A binder for this site on methylmalonyl-CoA epimerase/lactoylglutathione lyase faces a mixed chemical problem. Helices, strands and loops place hydrophobic side chains among lysines, arginines and histidines, so covering the nonpolar surface also means accommodating polar neighbors. The binder here is a nanobody. All structures and outcomes below come from computer prediction, not from experiment.

Target sequence: MEIDHVAIAVRDVEAAAKDYGRALGIEKIEYETVEGEGVRLAILRLGDARIELMQPTGDASPIAKFLEKRGEGLHHIALRTKDIDGEVSRMEGCGINFLGGIRGGSEGTRVTFIHPRSLHGVLAELCTTPSS

Starting nanobody: QVQLQESGGGLEQPGGSLRLSCATSGVFSIPLAMGWYRQAPGKQRELVATFINGKSAKYADFVEGRFTISRDNAKNTVYLQMNGLRPEDTAVYYCHANLFNIMDLDEGDYWGQGTQVTVSS

Here is the predicted structure of the unmutated complex.
């Protein structure tokens, strides 16, 4: 199991990307808007993992609600695995609580979420590698 | 916003059947629990049947095997098949969901507006 990405909610994705890039020595920053989620992303790659800075595209974005209640900061950690069914079974045996079952994600991925109560307030996503 | 839409209530004779349905319209919401409660006049709202987070359904004792809860995850819908109806099943039936929103990290309880089930004597 490996870290796939860390997602961080921010108010100004361009300003935050500049600060993270300076702090981490990363010059190449990719930008993307995910209209279905109401989010503008800045993506900073660290080896096979990435940091995703998430800005709301407007007041209706669910990330705007996150920012209003919690401020800027960590939103979730995503962990990728080759055997999501096996990892879920093992984790449930250790007393980890999931937010529902495994569901379909983008590009043929399968995903599920660990309830933040199991991880000291941190939302964790388990995912598989995208097809092709 | 999250909305729960119930349907399928109505008038039936003793021994008859009804099928209730409830669909959620919430985006980014994951049901931690979803099912049915009922409230007869002058009584408190009581559990009928519920799914909890991918586990087997839980039923109240008074169901006595007459009702079956089921779900269609593709439609975000739960159903209550009610067989062997009795006059004492007369109540307003409410859909209930405990939903977690993975984008704003809020968890909450949501209730439908209720559907009347009436079993004549």
């Amino acid at each position: 199991m490996e870290i796939d990405h860390v997602a961080i909610a921010v108010r100004d994705v361009e300003a935050a990307a500049k600060d993270y890039g300076r702090a981490l020595g990363i010059e190449k920053i990719e930008y993307e808007t995910v209209e279905g989620e109401g989010v503008r992303l800045a993506i900073l790659r660290l080896g096979d993992a990435r940091i995703e800075l998430m800005q709301p595209t407007g007041d209706a974005s669910p990330i705007a609600k996150f920012l209003e209640k919690r401020g800027e900061g960590l939103h979730h950690i995503a962990l990728r695995t080759k055997d999501i069914d096996g990892e879920v079974s093992r984790m449930e045996g250790c007393g980890i609580n999931f937010l529902g079952g495994i569901r379909g994600g983008s590009e043929g991925t399968r995903v599920t979420f660990i309830h933040p109560r199991s991880l000291h307030g941190v939302l964790a996503e388990l995912c598989t590698t995208p097809s092709s | 916003q999250v909305q729960l839409q119930e349907s399928g209530g109505g008038l039936e004779q003793p021994g008859g059947s009804l099928r209730l349905s409830c669909a959620t319209s919430g985006v980014f919401s994951i049901p931690l629990a979803m099912g049915w409660y009922r409230q007869a006049p002058g009584k408190q709202r009581e559990l009928v049947a519920t799914f909890i987070n991918g586990k087997s359904a839980k039923y109240a004792d008074f169901v006595e095997g007459r009702f079956t809860i089921s779900r269609d995850n593709a439609k975000n819908t739960v159903y209550l098949q009610m067989n062997g109806l009795r006059p004492e099943d007369t109540a307003v039936y409410y859909c209930h969901a405990n939903l977690f929103n993975i984008m704003d990290l809020d968890e909450g309880d949501y209730w439908g507006q209720g559907t009347q089930v009436t079993v004549s004597s």

Residues are numbered sequentially along each chain, not by an antibody scheme. Mutations are always in the nanobody, and the partners they contact belong to the target. Each mutant is built from and compared with the template, the best design so far, which is replaced only when a mutant improves on it.

## Mutant 1: Asp106Glu

Asp106, in CDR3, lies against target Lys69 and forms a salt bridge with it. Lengthening it to glutamate is predicted to be tolerated, with no clear gain. The salt bridge moves to target Arg70, so one ion pair apparently substitutes for another.

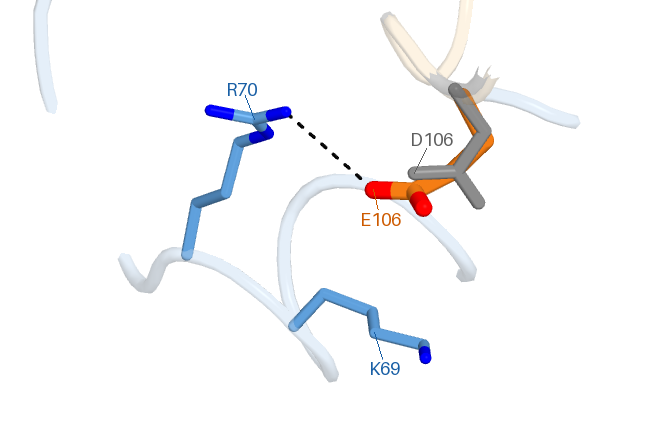
Asp106Glu near target Lys69 and Arg70, with the old side chain gray, the new one orange and target residues blue. Dashes in these pictures mark polar contacts in a single prediction; the text goes by what most predictions agree on, which may be fewer bonds.

## Mutant 2: Ile102Ser + Met103Trp + Asp106Tyr

In CDR3, Ile102 touches target Phe113, while Met103 rests on Pro62 and Ile63 and hydrogen-bonds through its backbone to His75. Asp106 pairs with Lys69. Replacing all three is predicted to destabilize the complex greatly. No reliable binding geometry emerges. Lost nonpolar contact, a bulky indole and a missing charge could each contribute.

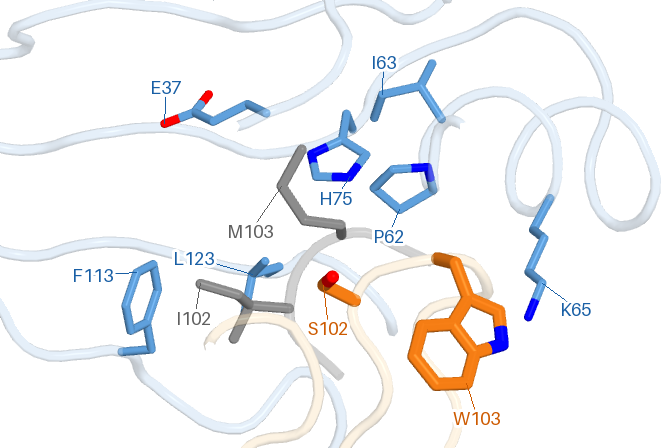
Met103Trp and Ile102Ser laid onto the template's pose, near target Pro62, Ile63, His75 and Phe113.

## Mutant 3: Ile102His + Met103Asp + Asp106Tyr

The same residues change, again affecting contacts with target Phe113, Pro62, Ile63, His75 and Lys69. This set is predicted to be severely damaging, and the nanobody's placement becomes uncertain. Burying aspartate against proline and isoleucine would be costly, although the other mutations may share the blame.

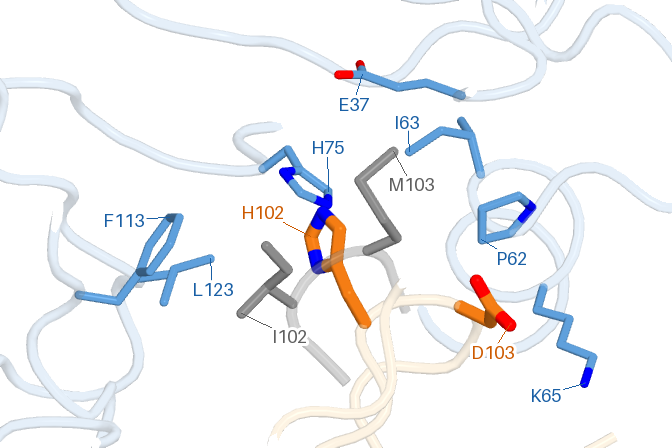
Met103Asp and Ile102His laid onto the template's pose, near target Pro62, Ile63, His75 and Phe113.

## Mutant 4: Ile102Val + Met103Leu + Asp104Trp

Alongside Ile102 and Met103, this mutant alters Asp104, which only grazes target Pro62, Lys65, Phe66 and Arg70. The prediction is a strongly destabilized complex, without a dependable structure. The first two mutations preserve hydrophobicity, so shape may be the difficulty: leucine branches where methionine does not, and tryptophan may crowd the target helix.

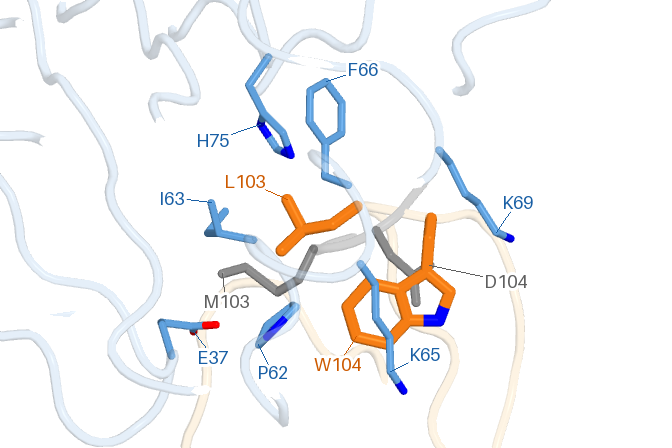
Met103Leu and Asp104Trp near target Pro62, Ile63, Lys65 and Phe66.

## Mutant 5: Asn53Leu

Asn53, in CDR2, hydrogen-bonds to the target backbone at Phe98 and Gly100. Leucine here is predicted to be damaging. It settles against target Leu99 and Gly100, while nanobody Ile30 loses touch with Arg103. In this template, the new nonpolar contact seems not to repay the lost hydrogen bonding.

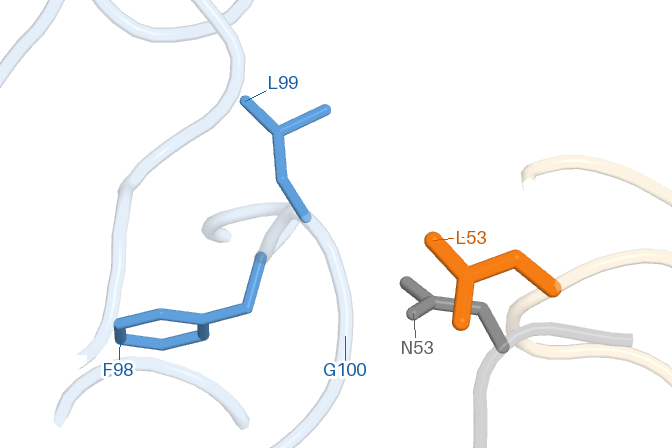
Asn53Leu beside target Phe98, Leu99 and Gly100.

## Mutant 6: Ile30Arg + Leu32Ile + Phe100Tyr

Ile30 and Leu32 of CDR1 and Phe100 of CDR3 converge on target Leu99. Ile30 also reaches Arg103 and Phe113, and Phe100 reaches Pro116. Together the mutations are predicted to destabilize the complex severely, leaving its arrangement unresolved. Repulsion between the new arginine and target Arg103 is plausible, but this mutant does not isolate it.

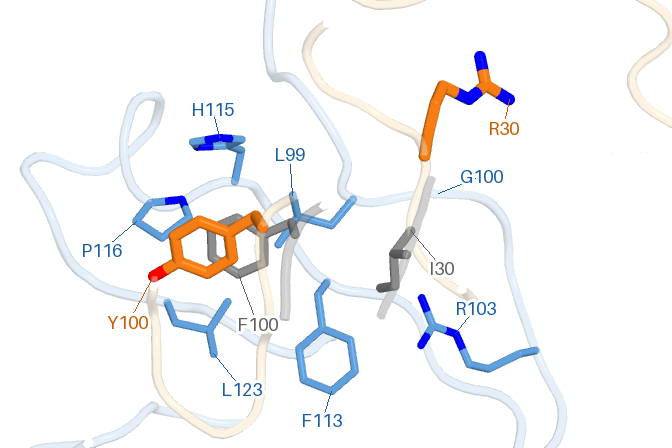
Phe100Tyr and Ile30Arg near target Leu99, Arg103, Phe113 and Pro116.

## Mutant 7: Leu32Tyr + Ile102Ser + Met103Gln

Leu32 contacts target Leu99, Ile102 contacts Phe113, and Met103 meets Pro62, Ile63 and His75. Their joint replacement is predicted to be highly damaging. No trustworthy interface remains to inspect, but each mutation adds polarity against a largely nonpolar surface, which may explain the loss.

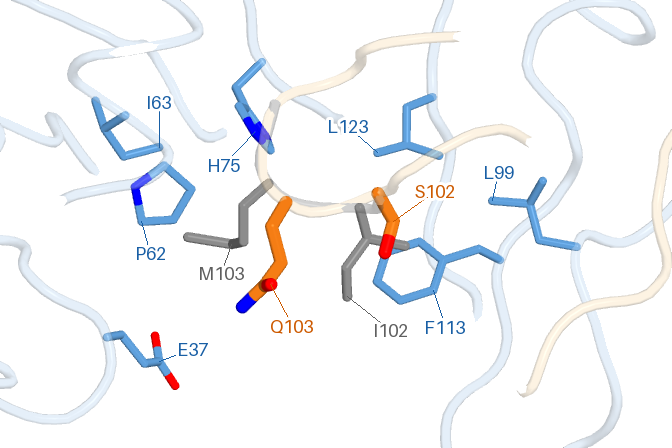
Met103Gln and Ile102Ser near target Pro62, Ile63, His75 and Phe113.

## Mutant 8: Ile30Thr + Leu32Met + Asp106Arg

Two CDR1 residues touching target Leu99 change, together with the acidic partner of Lys69. Heavy destabilization of the complex is predicted, and the nanobody finds no settled position. Arginine at 106 would face the like charges of target Lys69 and Arg70, while threonine at 30 offers less nonpolar surface. These possible causes cannot be separated.

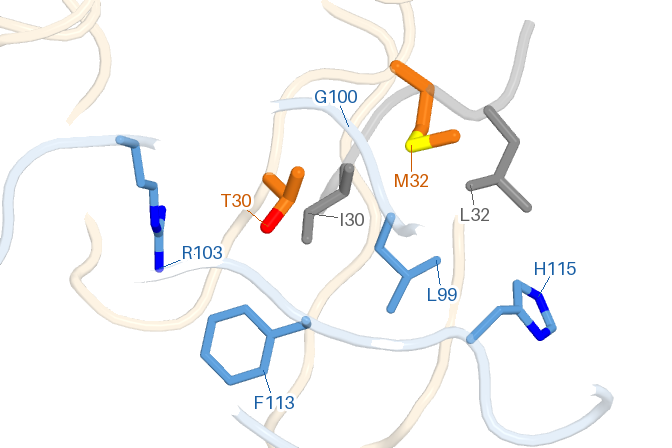
Ile30Thr and Leu32Met near target Leu99, Arg103 and Phe113.

## Mutant 9: Leu105Ser

Leu105, in CDR3, nestles against target Phe66, Arg70 and Leu123, and its backbone hydrogen-bonds to Arg70. This single mutation is predicted to destabilize the complex drastically, and no convincing docking survives. Serine retains the backbone groups, so the likely loss is the leucine side chain, acting as a hydrophobic anchor.

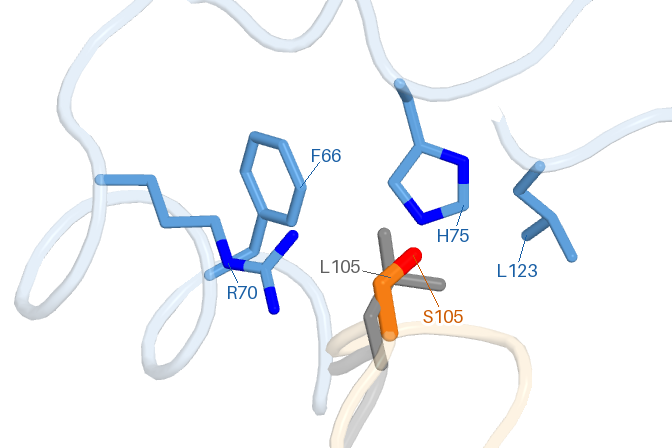
Leu105Ser among target Phe66, Arg70, His75 and Leu123.

## Mutant 10: Ile30Tyr + Ile102Thr + Asp104Thr

Ile30 spans target Leu99, Arg103 and Phe113, Ile102 also touches Phe113, and Asp104 skims the helix around Lys65. The combination is predicted to be neutral. Tyr30 and Thr102 keep their predecessors' partners, and Thr104 rests on target Pro62 and Lys65. Nanobody Ser29 gains a backbone hydrogen bond to Arg103, but Asp106 fits less closely against Lys69. Gains and losses may cancel.

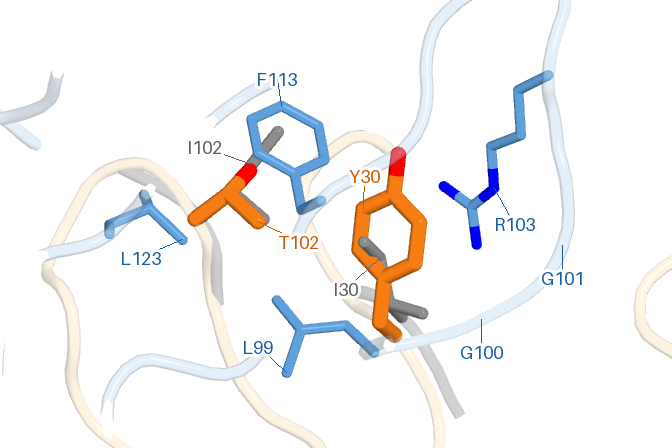
Ile30Tyr and Ile102Thr near target Leu99, Arg103, Phe113 and Leu123.

## Mutant 11: Ile30Tyr + Asn53Leu + Asp104Thr

Ile30, on target Leu99, Arg103 and Phe113, and the loosely engaged Asp104 now change along with Asn53, which bonds to the Phe98 and Gly100 backbone. This mutant is predicted to stabilize the complex, and it becomes the template.

Tyr30 leaves Phe113 but keeps Leu99 and Arg103, adding a hydrogen bond to the latter. Leu53 meets target Asn97, and Thr104 meets Pro62 and Lys65. Nanobody Leu32 shifts from Leu99 to His115, which Phe100 also reaches, and Asp106 loosens against Lys69. Since Asn53Leu alone is predicted to be damaging, its effect probably depends on the surrounding fit. No single mutation can take the credit.

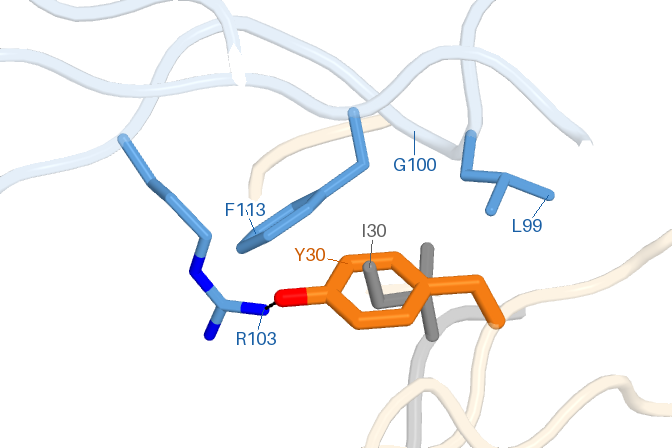
Ile30Tyr near target Leu99, Gly100, Arg103 and Phe113.

## Mutant 12: Glu107Tyr

In the new template, Glu107 of CDR3 forms a salt bridge with target Arg117. Tyrosine is predicted to destabilize the complex. It merely brushes target His115, which gains contact with nanobody Leu53 but loses Phe100. A neutral ring seems a poor substitute for a carboxylate beside arginine.

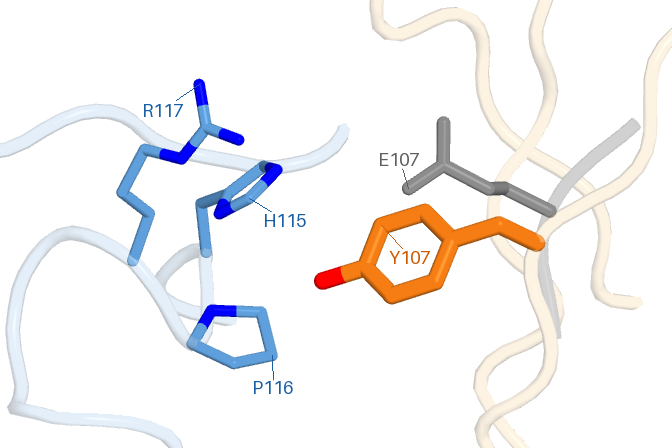
Glu107Tyr near target His115, Pro116 and Arg117.

## Mutant 13: Tyr30Glu + Leu53Trp + Met103Glu

Tyr30 engages target Leu99 and Arg103, Leu53 touches Asn97, and Met103 now contacts Glu37 as well as Pro62, Ile63 and His75. Changing all three is predicted to be very damaging, with no credible placement. Glutamate at 103 would face both nonpolar residues and the like charge of target Glu37, though losing the tyrosine ring or adding tryptophan may also matter.

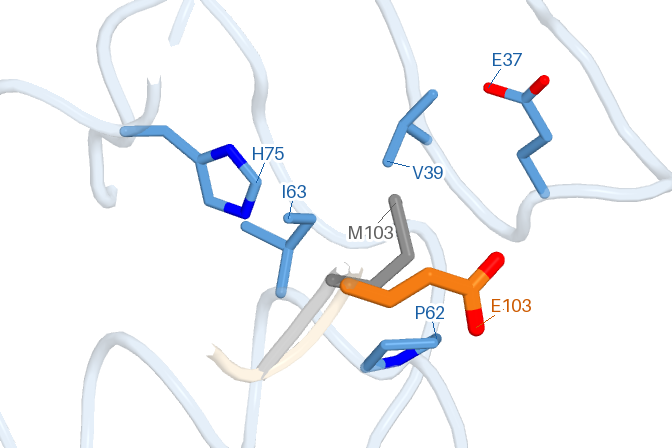
Met103Glu near target Glu37, Val39, Pro62, Ile63 and His75.

## Mutant 14: Leu32Val

Leu32 lies against target His115 in this template. Shortening it to valine is predicted to be advantageous, and the mutation is carried forward. Val32 has only glancing contact with target Leu99, His115 and Arg117, but His115 gains a contact with nanobody Leu53 and a hydrogen bond with Glu107. The smaller side chain probably lets its neighbors close in.

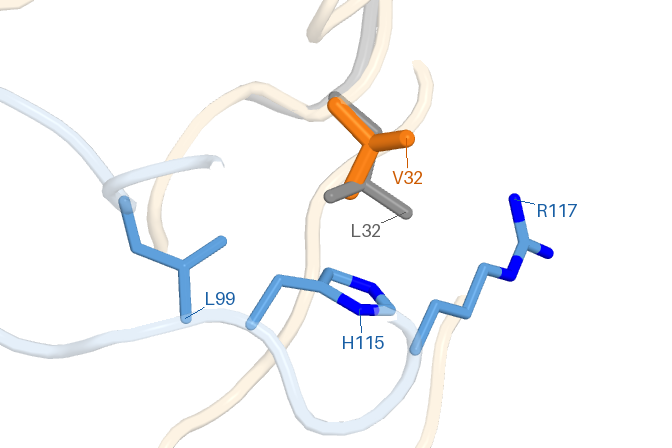
Leu32Val near target Leu99, His115 and Arg117.

## Mutant 15: Phe28His

Phe28, in CDR1, leans on target Glu37. Histidine is predicted to be tolerated without improving on the template. It hydrogen-bonds to Glu37, while nanobody Met103 loses contact with that residue, suggesting a roughly even exchange.

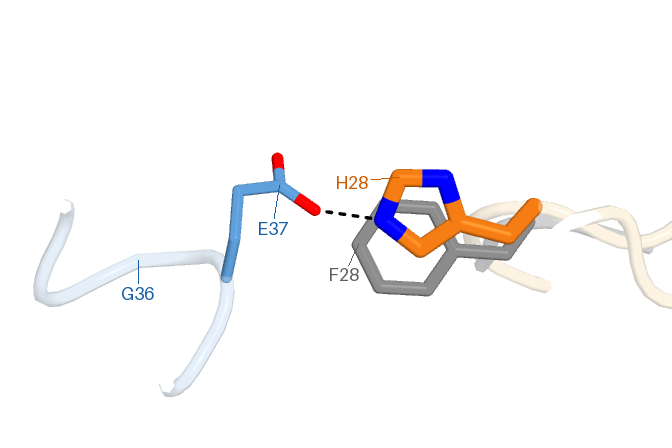
Phe28His beside target Gly36 and Glu37.

## Mutant 16: Lys55Glu

Lys55, in CDR2, has no persistent partner on the target. Reversing its charge is predicted to make little difference. Glutamate finds no lasting partner either, as expected for a position outside the interface.

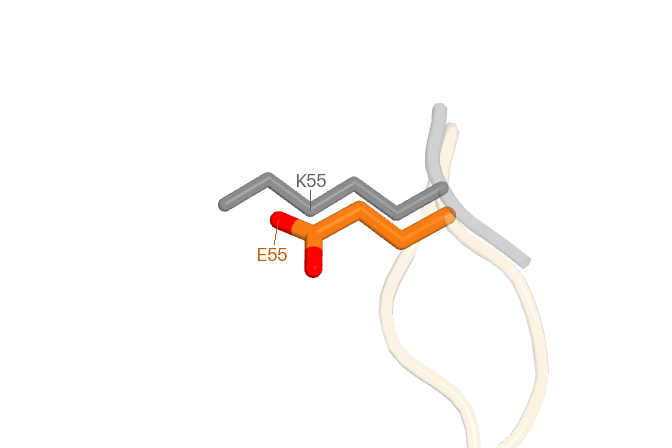
Lys55Glu, with no target residue close enough to be drawn.

## Mutant 17: Phe28His + Ile102Thr + Asp106Glu

Phe28 touches target Glu37, Ile102 touches Phe113, and Asp106 now forms salt bridges with Lys69 and Arg70. The mutant is predicted to be tolerated, and the template stands. His28 hydrogen-bonds to Glu37, which again loses nanobody Met103, and Thr102 reaches both Phe113 and Leu123. Glu106 only skims Lys69. The new contacts may offset the lost salt bridges.

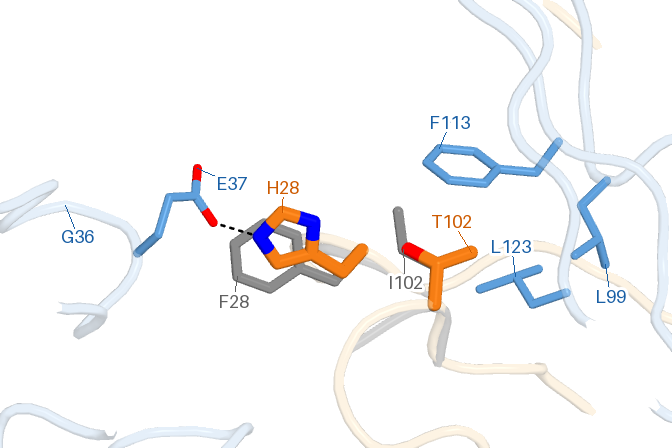
Ile102Thr and Phe28His near target Glu37, Phe113 and Leu123.

## What the target asks of a binder

The best design is mutant 14, carrying Ile30Tyr + Leu32Val + Asn53Leu + Asp104Thr. It is predicted to form a more stable complex than the starting nanobody, with moderate confidence in the interface.

Final nanobody: QVQLQESGGGLEQPGGSLRLSCATSGVFSYPVAMGWYRQAPGKQRELVATFILGKSAKYADFVEGRFTISRDNAKNTVYLQMNGLRPEDTAVYYCHANLFNIMTLDEGDYWGQGTQVTVSS

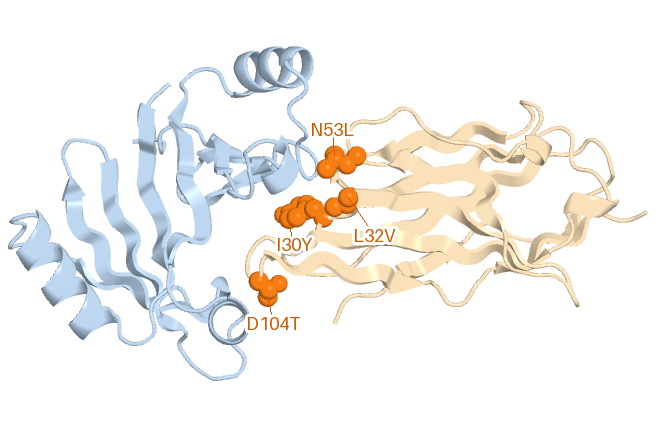
The final complex, with the target pale blue, the nanobody pale orange and side chains that differ from the start as orange spheres.

The predictions favor a hydrophobic core supplied mainly by CDR3. Leu105, against target Phe66, His75 and Leu123, has the clearest support. Met103, on Pro62 and Ile63, also seems worth keeping: every mutant replacing it fares badly, although none changes it alone. Phe100 covers target Leu99, His115 and Pro116, and position 102 accepts a branched isoleucine or threonine against Phe113.

Around this core, the predictions favor acidic residues facing basic ones: Glu107 toward target Arg117, and aspartate or glutamate at 106 toward Lys69 and Arg70. A compact valine suits position 32, near target His115. Tyr30 on Leu99 and Arg103, Leu53 on Asn97 and His115, and Thr104 on Pro62 and Lys65 are favored as a set. Position 28 accepts phenylalanine or histidine beside Glu37, and position 55 appears indifferent to the sign of its charge.

The predictions argue against a small polar residue at 105, tyrosine in place of the acid at 107, and Asn53Leu on its own. Less certainly, they disfavor polar or bulky replacements at 103 and positive charges facing the target's lysines and arginines.